Antibody mutations at a loop-rich site on a calcineurin-like phosphoesterase

This site on a calcineurin-like phosphoesterase domain-containing protein from an unclassified Okeania poses a mixed chemical problem. It consists mostly of loops, where charged and polar groups lie beside hydrophobic side chains. A binder must cover the nonpolar surface without depriving the polar groups of hydrogen-bond partners. All structures and outcomes here come from computational prediction and scoring of the interface, not from measurement.

Target sequence: MRIVMGHLPFYAVAPTKNKMGDVLAKADELITMLEKYNVHLYISGHHHAYFPGYKGNLKLLYSGALGSGPRTLIGSDLSPRNTLTVVDINLEENQSFYTTYDMNTLAVVDPQELPEKITGINGSVLREKEASLKSKIKS

Starting antibody Fv: VH: DVQLQESGPSLVKPSQTLSLTCSVTGDSITYSGWSWIRKFPGNRLEYMGYVFLFGQTGYNPSLKSRISITRDTSKNQYYLDLNSVTTEDTATYYCANGLFQYWGQGTLVTVSA VL: DIVLTQSPATLSVTPGNSVSLSCRASQSVSSYLHWYQQKSHESPRLLIKYASIRESGIPSRFRGRGRGTRFRLSINSVETEDFGMYFCQQQYNGKRTFGGGTKLEIK

Folding the sequences together gives this model.
């Protein structure tokens, strides 16, 4: 399983970071390249907003801010939150699962409260339908 | 149907350690945050601290030198130890989850000679 | 240190009337403010989370609003089972504090 980490995301998810310079240039070309090399997951930061996204077959995990300046998501009325994401990997099934915690309450974030699609300056990212993984991990 | 239940002594002498157990059923304590809260005579609630993933803890600064919160995931229990108690520690003690959605029934602990 | 000030300390009401309870924070807690009810000899019960979201099973007569430093809990048409203590609690920035409470009692 291949996991790639970068500072900048491919697509914007936070309103104050919805500009060139805060997203990767040539996002579609780079995603095609990552899919060609069977990359499972791209992890990014900078936007300080948790979002369990995907594009095509590539998972796009937006890592939220653990302890500093969190931001809101484009198209969401939810207050900004500091988050911690635990990624569990099943290598036999080539799967990864997220459990994300609101660091203020220590409660698991319900992915259904996040936008289904976020559209920014250089494209859109869809929310994963099965991003909450606590119940799946218990089995 | 998460349920929490406190257990431990109802009477503790000054200078001793108050030790309580919270038993959790209906969910695993491994993947959530778990807290202790107390209610003083006169209806004042005080947050005491939590235990979280990997045994990480956070404590109310007013208690930090005296408090320890631990867990045993194999027993699905977590614990409160409060050292060097005084009569001012007389309170009803509650265990609760991270959002305080589920509370135990509470246990009154009296600190007296 | 985030101080939550609840007012009034005691609120007397005739069943059927509506009331509003106040919680003021000494600094912004964003929407990380929750409301609890505690009846005599019972554990606290979560009513409203994140300022405005009713917990499952809470009657629609309970409504929360506010953001930042000023929050209110409204109870429309108070019922006899609503009498007891009401607490606000904040969980902003890793700190957790409770307000002093409002006692809701029969007039």
């Amino acid at each position: 399983m291949r996991i790639v980490m970068g500072h900048l995301p491919f697509y914007a998810v936070a309103p104050t970071k919805n500009k060139m310079g805060d997203v990767l240039a040539k996002a579609d070309e780079l995603i095609t390249m990552l899919e060609k090399y069977n990359v499972h997951l791209y992890i990014s930061g900078h936007h300080h907003a948790y979002f369990p996204g995907y594009k095509g077959n590539l998972k796009l995990l937006y890592s939220g801010a653990l302890g500093s300046g969190p931001r809101t998501l484009i198209g969401s009325d939810l207050s900004p939150r500091n988050t911690l994401t635990v990624v569990d990997i099943n290598l036999e099934e080539n799967q990864s699962f997220y459990t994300t915690y609101d660091m203020n309450t220590l409660a698991v974030v319900d992915p259904q409260e996040l936008p289904e699609k976020i559209t920014g300056i250089n494209g859109s990212v869809l929310r994963e339908k099965e991003a909450s993984l606590k119940s799946k991990i218990k089995s | 149907d998460v349920q929490l239940q406190e257990s431990g002594p109802s009477l503790v002498k000054p200078s001793q350690t108050l030790s309580l157990t919270c038993s959790v059923t209906g969910d695993s304590i491994t993947y959530s945050g778990w807290s202790w809260i107390r209610k003083f005579p006169g209806n004042r609630l005080e947050y005491m601290g939590y235990v979280f993933l990997f045994g990480q803890t956070g404590y109310n600064p007013s208690l930090k030198s005296r408090i320890s919160i631990t867990r045993d995931t194999s027993k699905n229990q977590y614990y409160l130890d409060l050292n060097s108690v005084t009569t001012e520690d007389t309170a009803t003690y509650y265990c609760a989850n991270g959002l305080f959605q589920y509370w135990g029934q509470g246990t009154l602990v009296t600190v007296s000679a | 240190d985030i101080v939550l000030t609840q007012s009034p300390a005691t609120l007397s009401v005739t069943p059927g009337n509506s009331v509003s309870l106040s919680c003021r924070a000494s600094q912004s807690v964003s929407s990380y403010l929750h409301w609890y009810q505690q009846k005599s000899h019972e554990s606290p019960r979560l009513l409203i989370k994140y300022a405005s979201i009713r917990e499952s099973g809470i009657p629609s007569r309970f409504r929360g609003r506010g953001r930042g430093t000023r929050f209110r809990l409204s109870i429309n048409s108070v019922e006899t089972e609503d009498f007891g203590m009401y607490f606000c609690q904040q969980q902003y920035n890793g700190k957790r504090t409770f307000g002093g409470g409002t006692k809701l009692e029969i007039k």

Heavy-chain and light-chain residues carry the prefixes H: and L:, and target residues carry none. Numbering is sequential along each chain. Each variant is built on the running best and compared with it.

Variant 1. H:S32N, in CDR-H1, is superior by the score to the starting design. The serine has no stable target contact, whereas the longer asparagine brushes Y101, L106 and V108. Meanwhile H:Y31 loses its backbone hydrogen bond to Y101. The extra reach may help, although such light contacts explain little. H:N32 is carried forward.

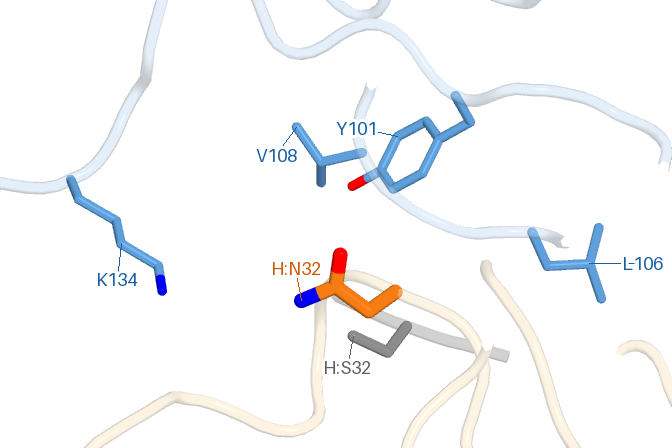
H:S32N near Y101, L106 and V108, with the old side chain in gray, the new one in orange and target residues in blue. Only one of the repeated predictions is pictured each time, with dashes for its possible hydrogen bonds; the text counts only contacts that most of the models share.

Variant 2. H:F52I in CDR-H2 and L:Y32L in CDR-L1 are together far inferior by the score. No reliable complex is predicted. In the running best, H:F52 rests against Y101, M103 and L106, while L:Y32 hydrogen-bonds to D102 and N104 and lies against both and T105. Leucine cannot supply those side-chain bonds, a plausible cost, but the two mutations are not separated.

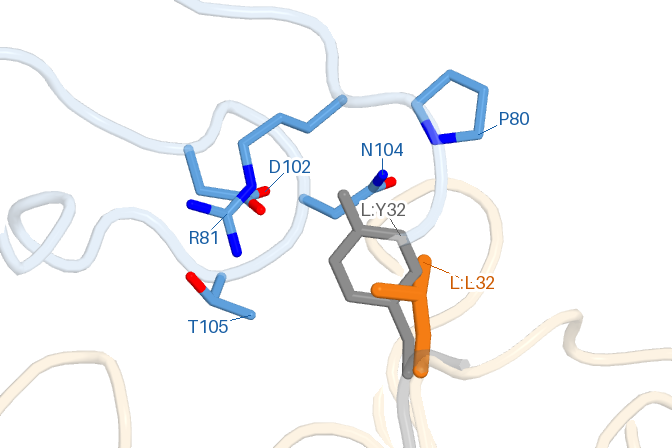
L:Y32L near D102, N104 and T105, with the variant overlaid on the earlier design's pose.

Variant 3. Pairing H:F52Y with L:R96E in CDR-L3 gives a far inferior score. The binder again has no dependable placement. L:R96 hydrogen-bonds to the N104 backbone, and glutamate cannot take over as a donor. Tyrosine also adds a hydroxyl to a ring that sits among largely nonpolar side chains. Either change could be responsible.

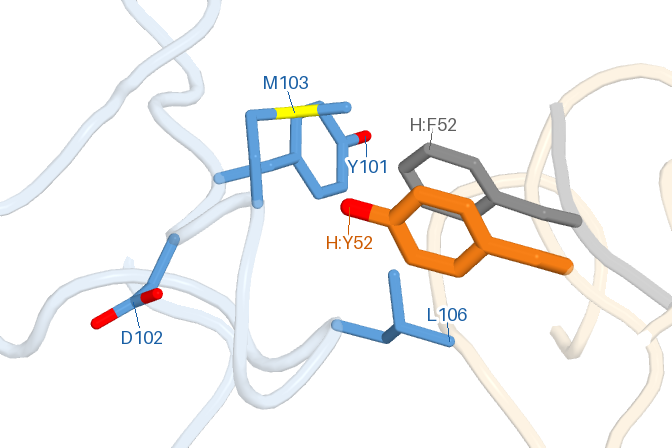
H:F52Y near Y101, M103 and L106.

Variant 4. The reversion H:N32S, combined with H:F54D and H:Q56D in CDR-H2, is inferior by the score. Serine grazes the same residues as asparagine, plus A107, and neither CDR-H2 position has a stable contact before or after. L:Y50 gains a hydrogen bond to D102 as L:S30 loses one to S79. The reversion or the added negative charge may matter, but the contacts do not settle the cause.

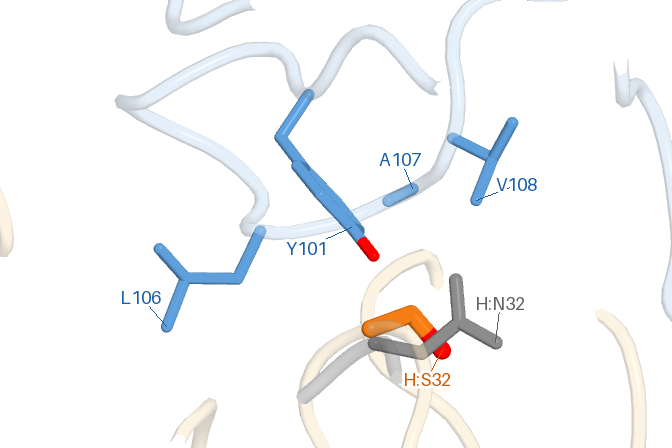
H:N32S near Y101, L106, A107 and V108.

Variant 5. By the score, H:D27G in CDR-H1 with L:Y50W in CDR-L2 is far inferior. The prediction yields no trustworthy arrangement. Glycine removes the carboxylate that forms a salt bridge with K134. Tryptophan replaces a tyrosine that both contacts and hydrogen-bonds to T105, and its larger ring may fit poorly there. Their individual costs are unknown.

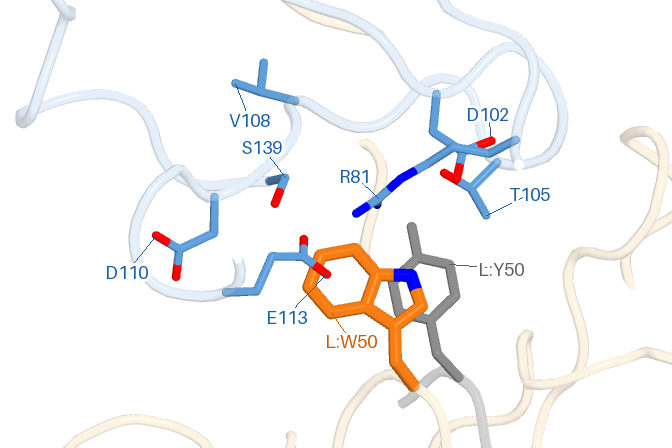
L:Y50W near R81, D102, T105 and E113.

Variant 6. L:Y32W alone is far inferior by the score. The model no longer places the antibody with confidence, and here one mutation accounts for the result. Tryptophan remains aromatic, but it is bulkier and lacks the hydroxyl. The surface formed by D102, N104 and T105 therefore seems to need tyrosine's particular shape and hydrogen-bond geometry.

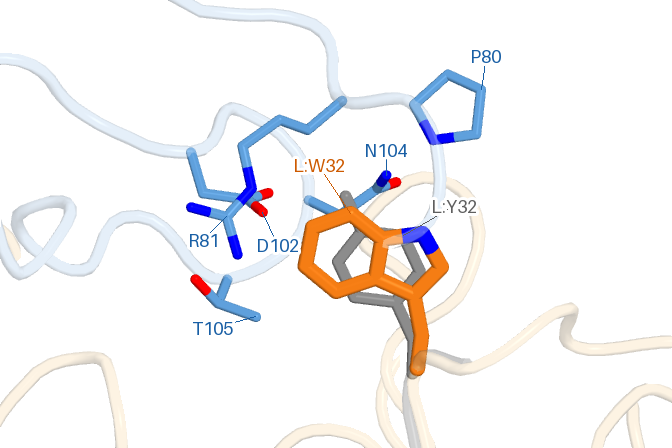
L:Y32W near D102, N104 and T105, with the variant overlaid on the earlier design's pose.

Variant 7. H:N32Y with L:Y32L also proves far inferior by the score. No convincing complex emerges. The heavy-chain mutation puts a large ring where asparagine only skims the target, while leucine again removes the group that bonds to D102 and N104. Both variants containing L:Y32L fare alike, which casts suspicion on it without isolating it.

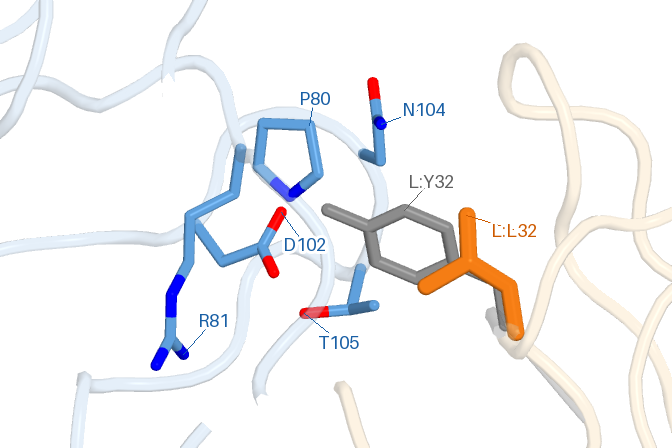
L:Y32L near D102, N104 and T105.

Variant 8. H:N32S with H:L99Y in CDR-H3 is about level with the running best by the score. Tyrosine covers T105 and A107 as leucine does, serine keeps only glancing contacts, and H:Y31 now leans on Y101. H:99 appears to accept a larger side chain, though a benefit could be masked by the reversion. Neither mutation is kept.

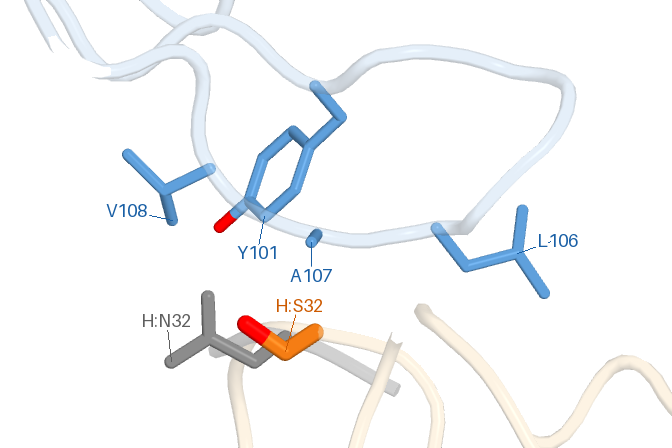
H:N32S near Y101, L106, A107 and V108.

Variant 9. The CDR-L3 pair L:G94K and L:R96Y is superior by the score. Glycine only grazes N104, whereas lysine hydrogen-bonds to the M103 backbone and lies against L106. Tyrosine preserves arginine's bond to the N104 backbone, so that bond needs no positive charge. The L:Y92 backbone gains a bond to N104, while L:Y32 and the L:N93 backbone lose theirs. Lysine's combination of a polar tip and a nonpolar stem plausibly helps, but credit belongs to the pair, and both are carried forward.

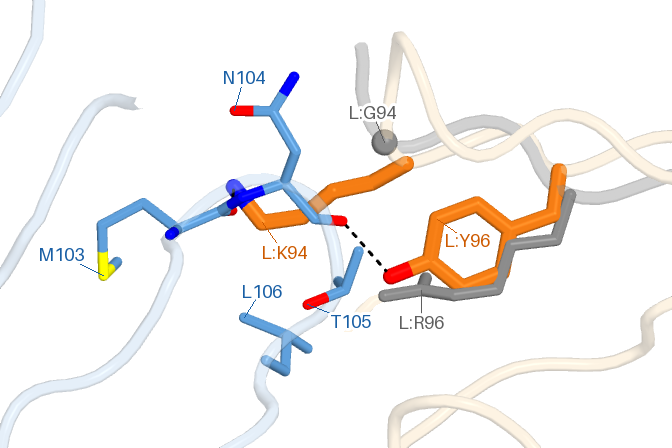
L:G94K and L:R96Y beside M103, N104, T105 and L106.

Variant 10. H:D27Y and H:G33M in CDR-H1, together with L:Y32D, are inferior by the score. H:Y27 contacts S135, where aspartate only brushes S139, and H:M33 trades glycine's backbone-to-backbone bond with L106 for side-chain packing. L:D32 loses the bond to D102 and scarcely reaches N104 and T105. H:F52 also leaves M103, and H:L99 leaves T105. New contacts from H:Y31 to D88 and H:N32 to Y101 apparently cannot offset this thinner coverage of the central loop.

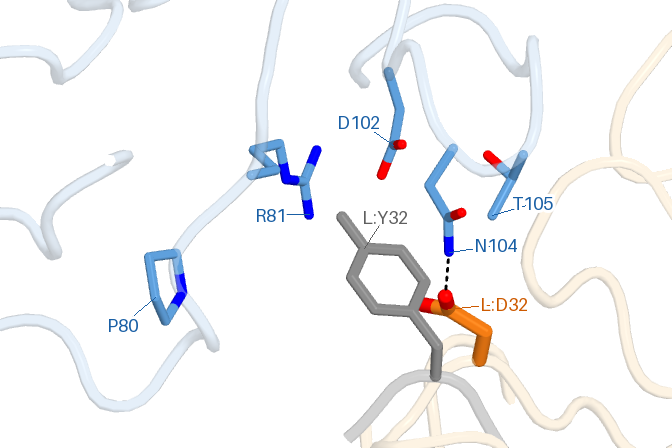
L:Y32D near D102, N104 and T105.

Variant 11. H:G33L, H:Y50M in CDR-H2 and L:Q91H in CDR-L3 produce an inferior score. The antibody adopts a different pose. H:L33 contacts Y101 in place of glycine's bond to L106, and H:M50 has no stable contact where tyrosine covers L106. L:H91 touches and hydrogen-bonds to T99, whereas glutamine rests on T105. These shifts reflect movement of the whole binder and say little about any single mutation.

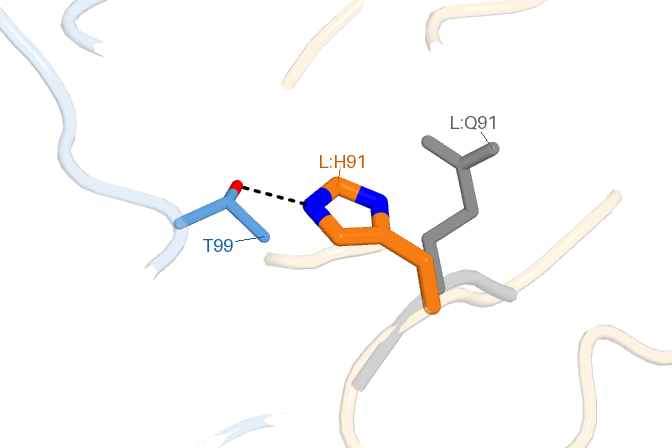
L:Q91H near T99, with the earlier binder overlaid on the new pose.

Variant 12. The combination of H:L53V in CDR-H2, L:Y50E and the reversion L:Y96R is inferior by the score. Valine retains the Y101 contact, and arginine retains the N104 backbone bond. Glutamate gains a salt bridge with R81, but gives up tyrosine's bonds to D102 and T105 and brings negative charge close to D102. Bonds from H:G33 to L106, L:R67 to S79 and L:K94 to M103 also disappear. Repulsion and lost contacts probably outweigh the new bridge.

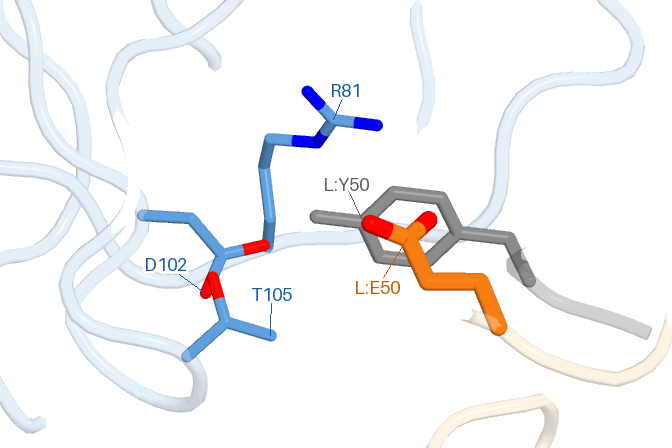
L:Y50E near R81, D102 and T105.

Variant 13. H:G33A, H:L99I and the CDR-L1 mutation L:S30G leave the score essentially unchanged. Alanine packs against L106 in place of glycine's backbone bond, isoleucine reaches A107 as well as T105, and L:30 still only skims S79. Gains elsewhere, including a salt bridge from L:K49 to D110, seem to balance losses that include the contacts of H:F52 and L:K94 with M103. The running best stands.

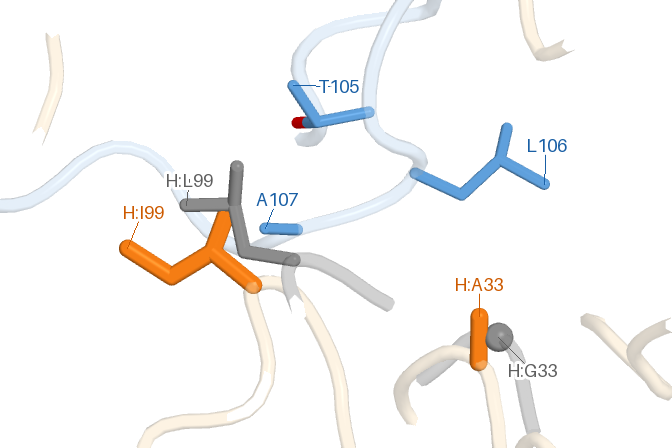
H:L99I and H:G33A beside T105, L106 and A107.

Variant 14. H:Y31P, in CDR-H1, is comparable to the running best by the score. Tyrosine's backbone hydrogen bond to Y101 gives way to proline packing against I137. This looks like an even exchange of a polar contact for a nonpolar one, and the mutation is not retained.

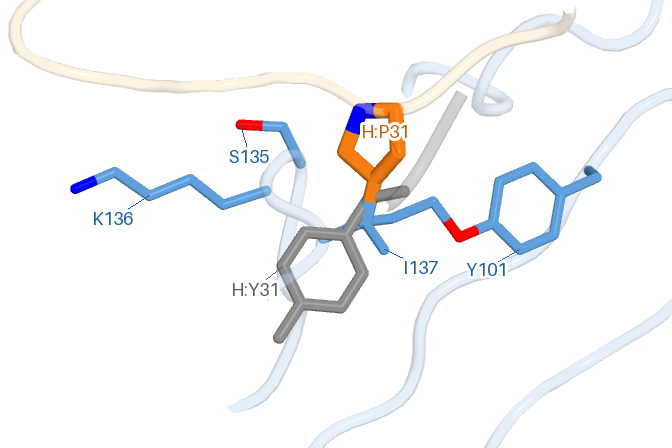
H:Y31P near Y101 and I137.

Variant 15. H:G33A and L:S30G, now with L:K95Q in CDR-L3, are superior by the score. Alanine's methyl group again meets L106, L:G30 grazes S79, and L:95 has no stable contact as either residue. H:N32 now contacts and hydrogen-bonds to Y101, and L:Y96 adds a bond to the T105 backbone. Unlike variant 13, this one keeps H:L99, removes a positive charge and preserves the M103 contacts, so alanine cannot take sole credit. All three mutations are carried forward.

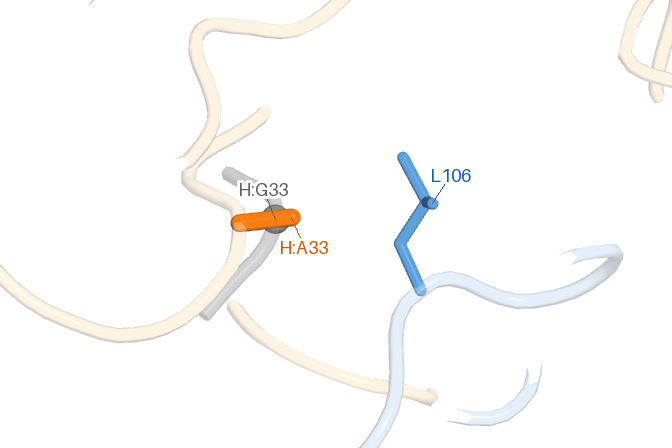
H:G33A beside L106.

Variant 16. H:F52P on its own is superior by the score. Phenylalanine's contacts with Y101, M103 and L106 vanish, and proline makes no stable replacement. However, H:F54 now rests on L84, L:S31 rests on L78, and the H:Y31 backbone bonds to Y101. H:N32 loses its hold on Y101, and L:R67 its bond to S79. Proline may reshape CDR-H2 and let the binder settle differently, so the ring is dispensable in this context. H:P52 is kept.

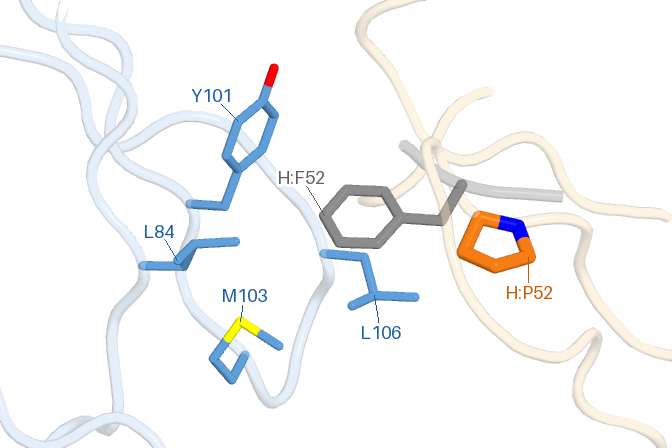
H:F52P near L84, Y101, M103 and L106.

Variant 17. H:Y50W is inferior by the score. Tryptophan contacts L106 just as tyrosine does, but L:K94 loses its packing on that residue and L:Y50 loses a hydrogen bond to R81. The larger ring may crowd its neighbors around L106 while adding no new partner.

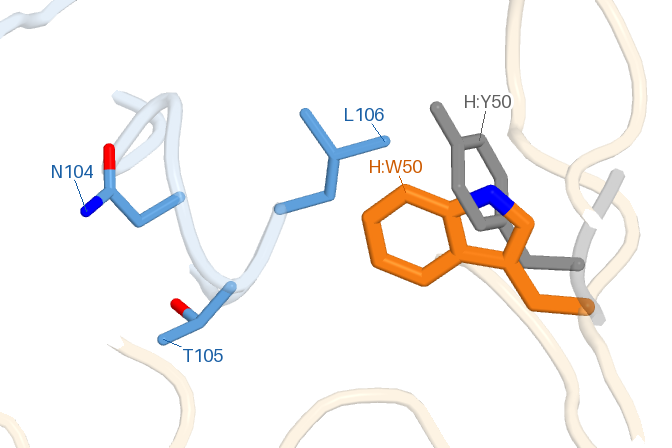
H:Y50W near N104, T105 and L106.

The best design overall is variant 16, which carries H:S32N, H:G33A, H:F52P, L:S30G, L:G94K, L:K95Q and L:R96Y. It is far superior to the start by the score, and its interface is predicted with confidence.

Final sequence: VH: DVQLQESGPSLVKPSQTLSLTCSVTGDSITYNAWSWIRKFPGNRLEYMGYVPLFGQTGYNPSLKSRISITRDTSKNQYYLDLNSVTTEDTATYYCANGLFQYWGQGTLVTVSA VL: DIVLTQSPATLSVTPGNSVSLSCRASQSVGSYLHWYQQKSHESPRLLIKYASIRESGIPSRFRGRGRGTRFRLSINSVETEDFGMYFCQQQYNKQYTFGGGTKLEIK

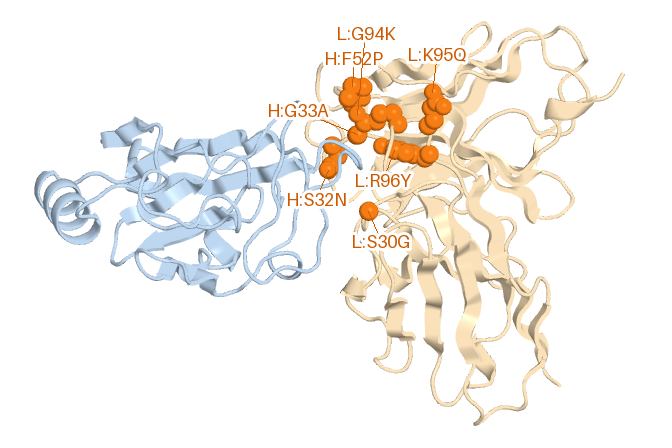
The final complex, with the target in pale blue, the binder in pale orange and side chains that differ from the start as orange spheres.

The predictions favor a binder that closely covers the stretch from Y101 to A107. Its polar groups call for well-placed hydrogen-bond partners: tyrosine at L:32 for D102, tyrosine at L:50 for T105 and nearby R81, and donors such as L:K94 and L:Y96 for the M103 and N104 backbone. Its nonpolar surface suits modest packing, with H:A33, H:Y50 and the L:K94 stem around L106, H:L53 on Y101, and a hydrophobic side chain at H:99 over T105 and A107. Proline is favored over phenylalanine at H:52, with H:F54 reaching L84. At the margins, the modelled interface uses L:S31 and L:R67 along D77 to S79, and L:K49 against acidic D110 and E113.

The clearest changes to avoid are tryptophan at L:32 or H:50, each unfavorable on its own. With less certainty, because they occur only in combinations, the predictions also disfavor other replacements of L:Y32 or L:Y50, especially acids near D102, along with glutamate at L:96 and bulky residues at H:33.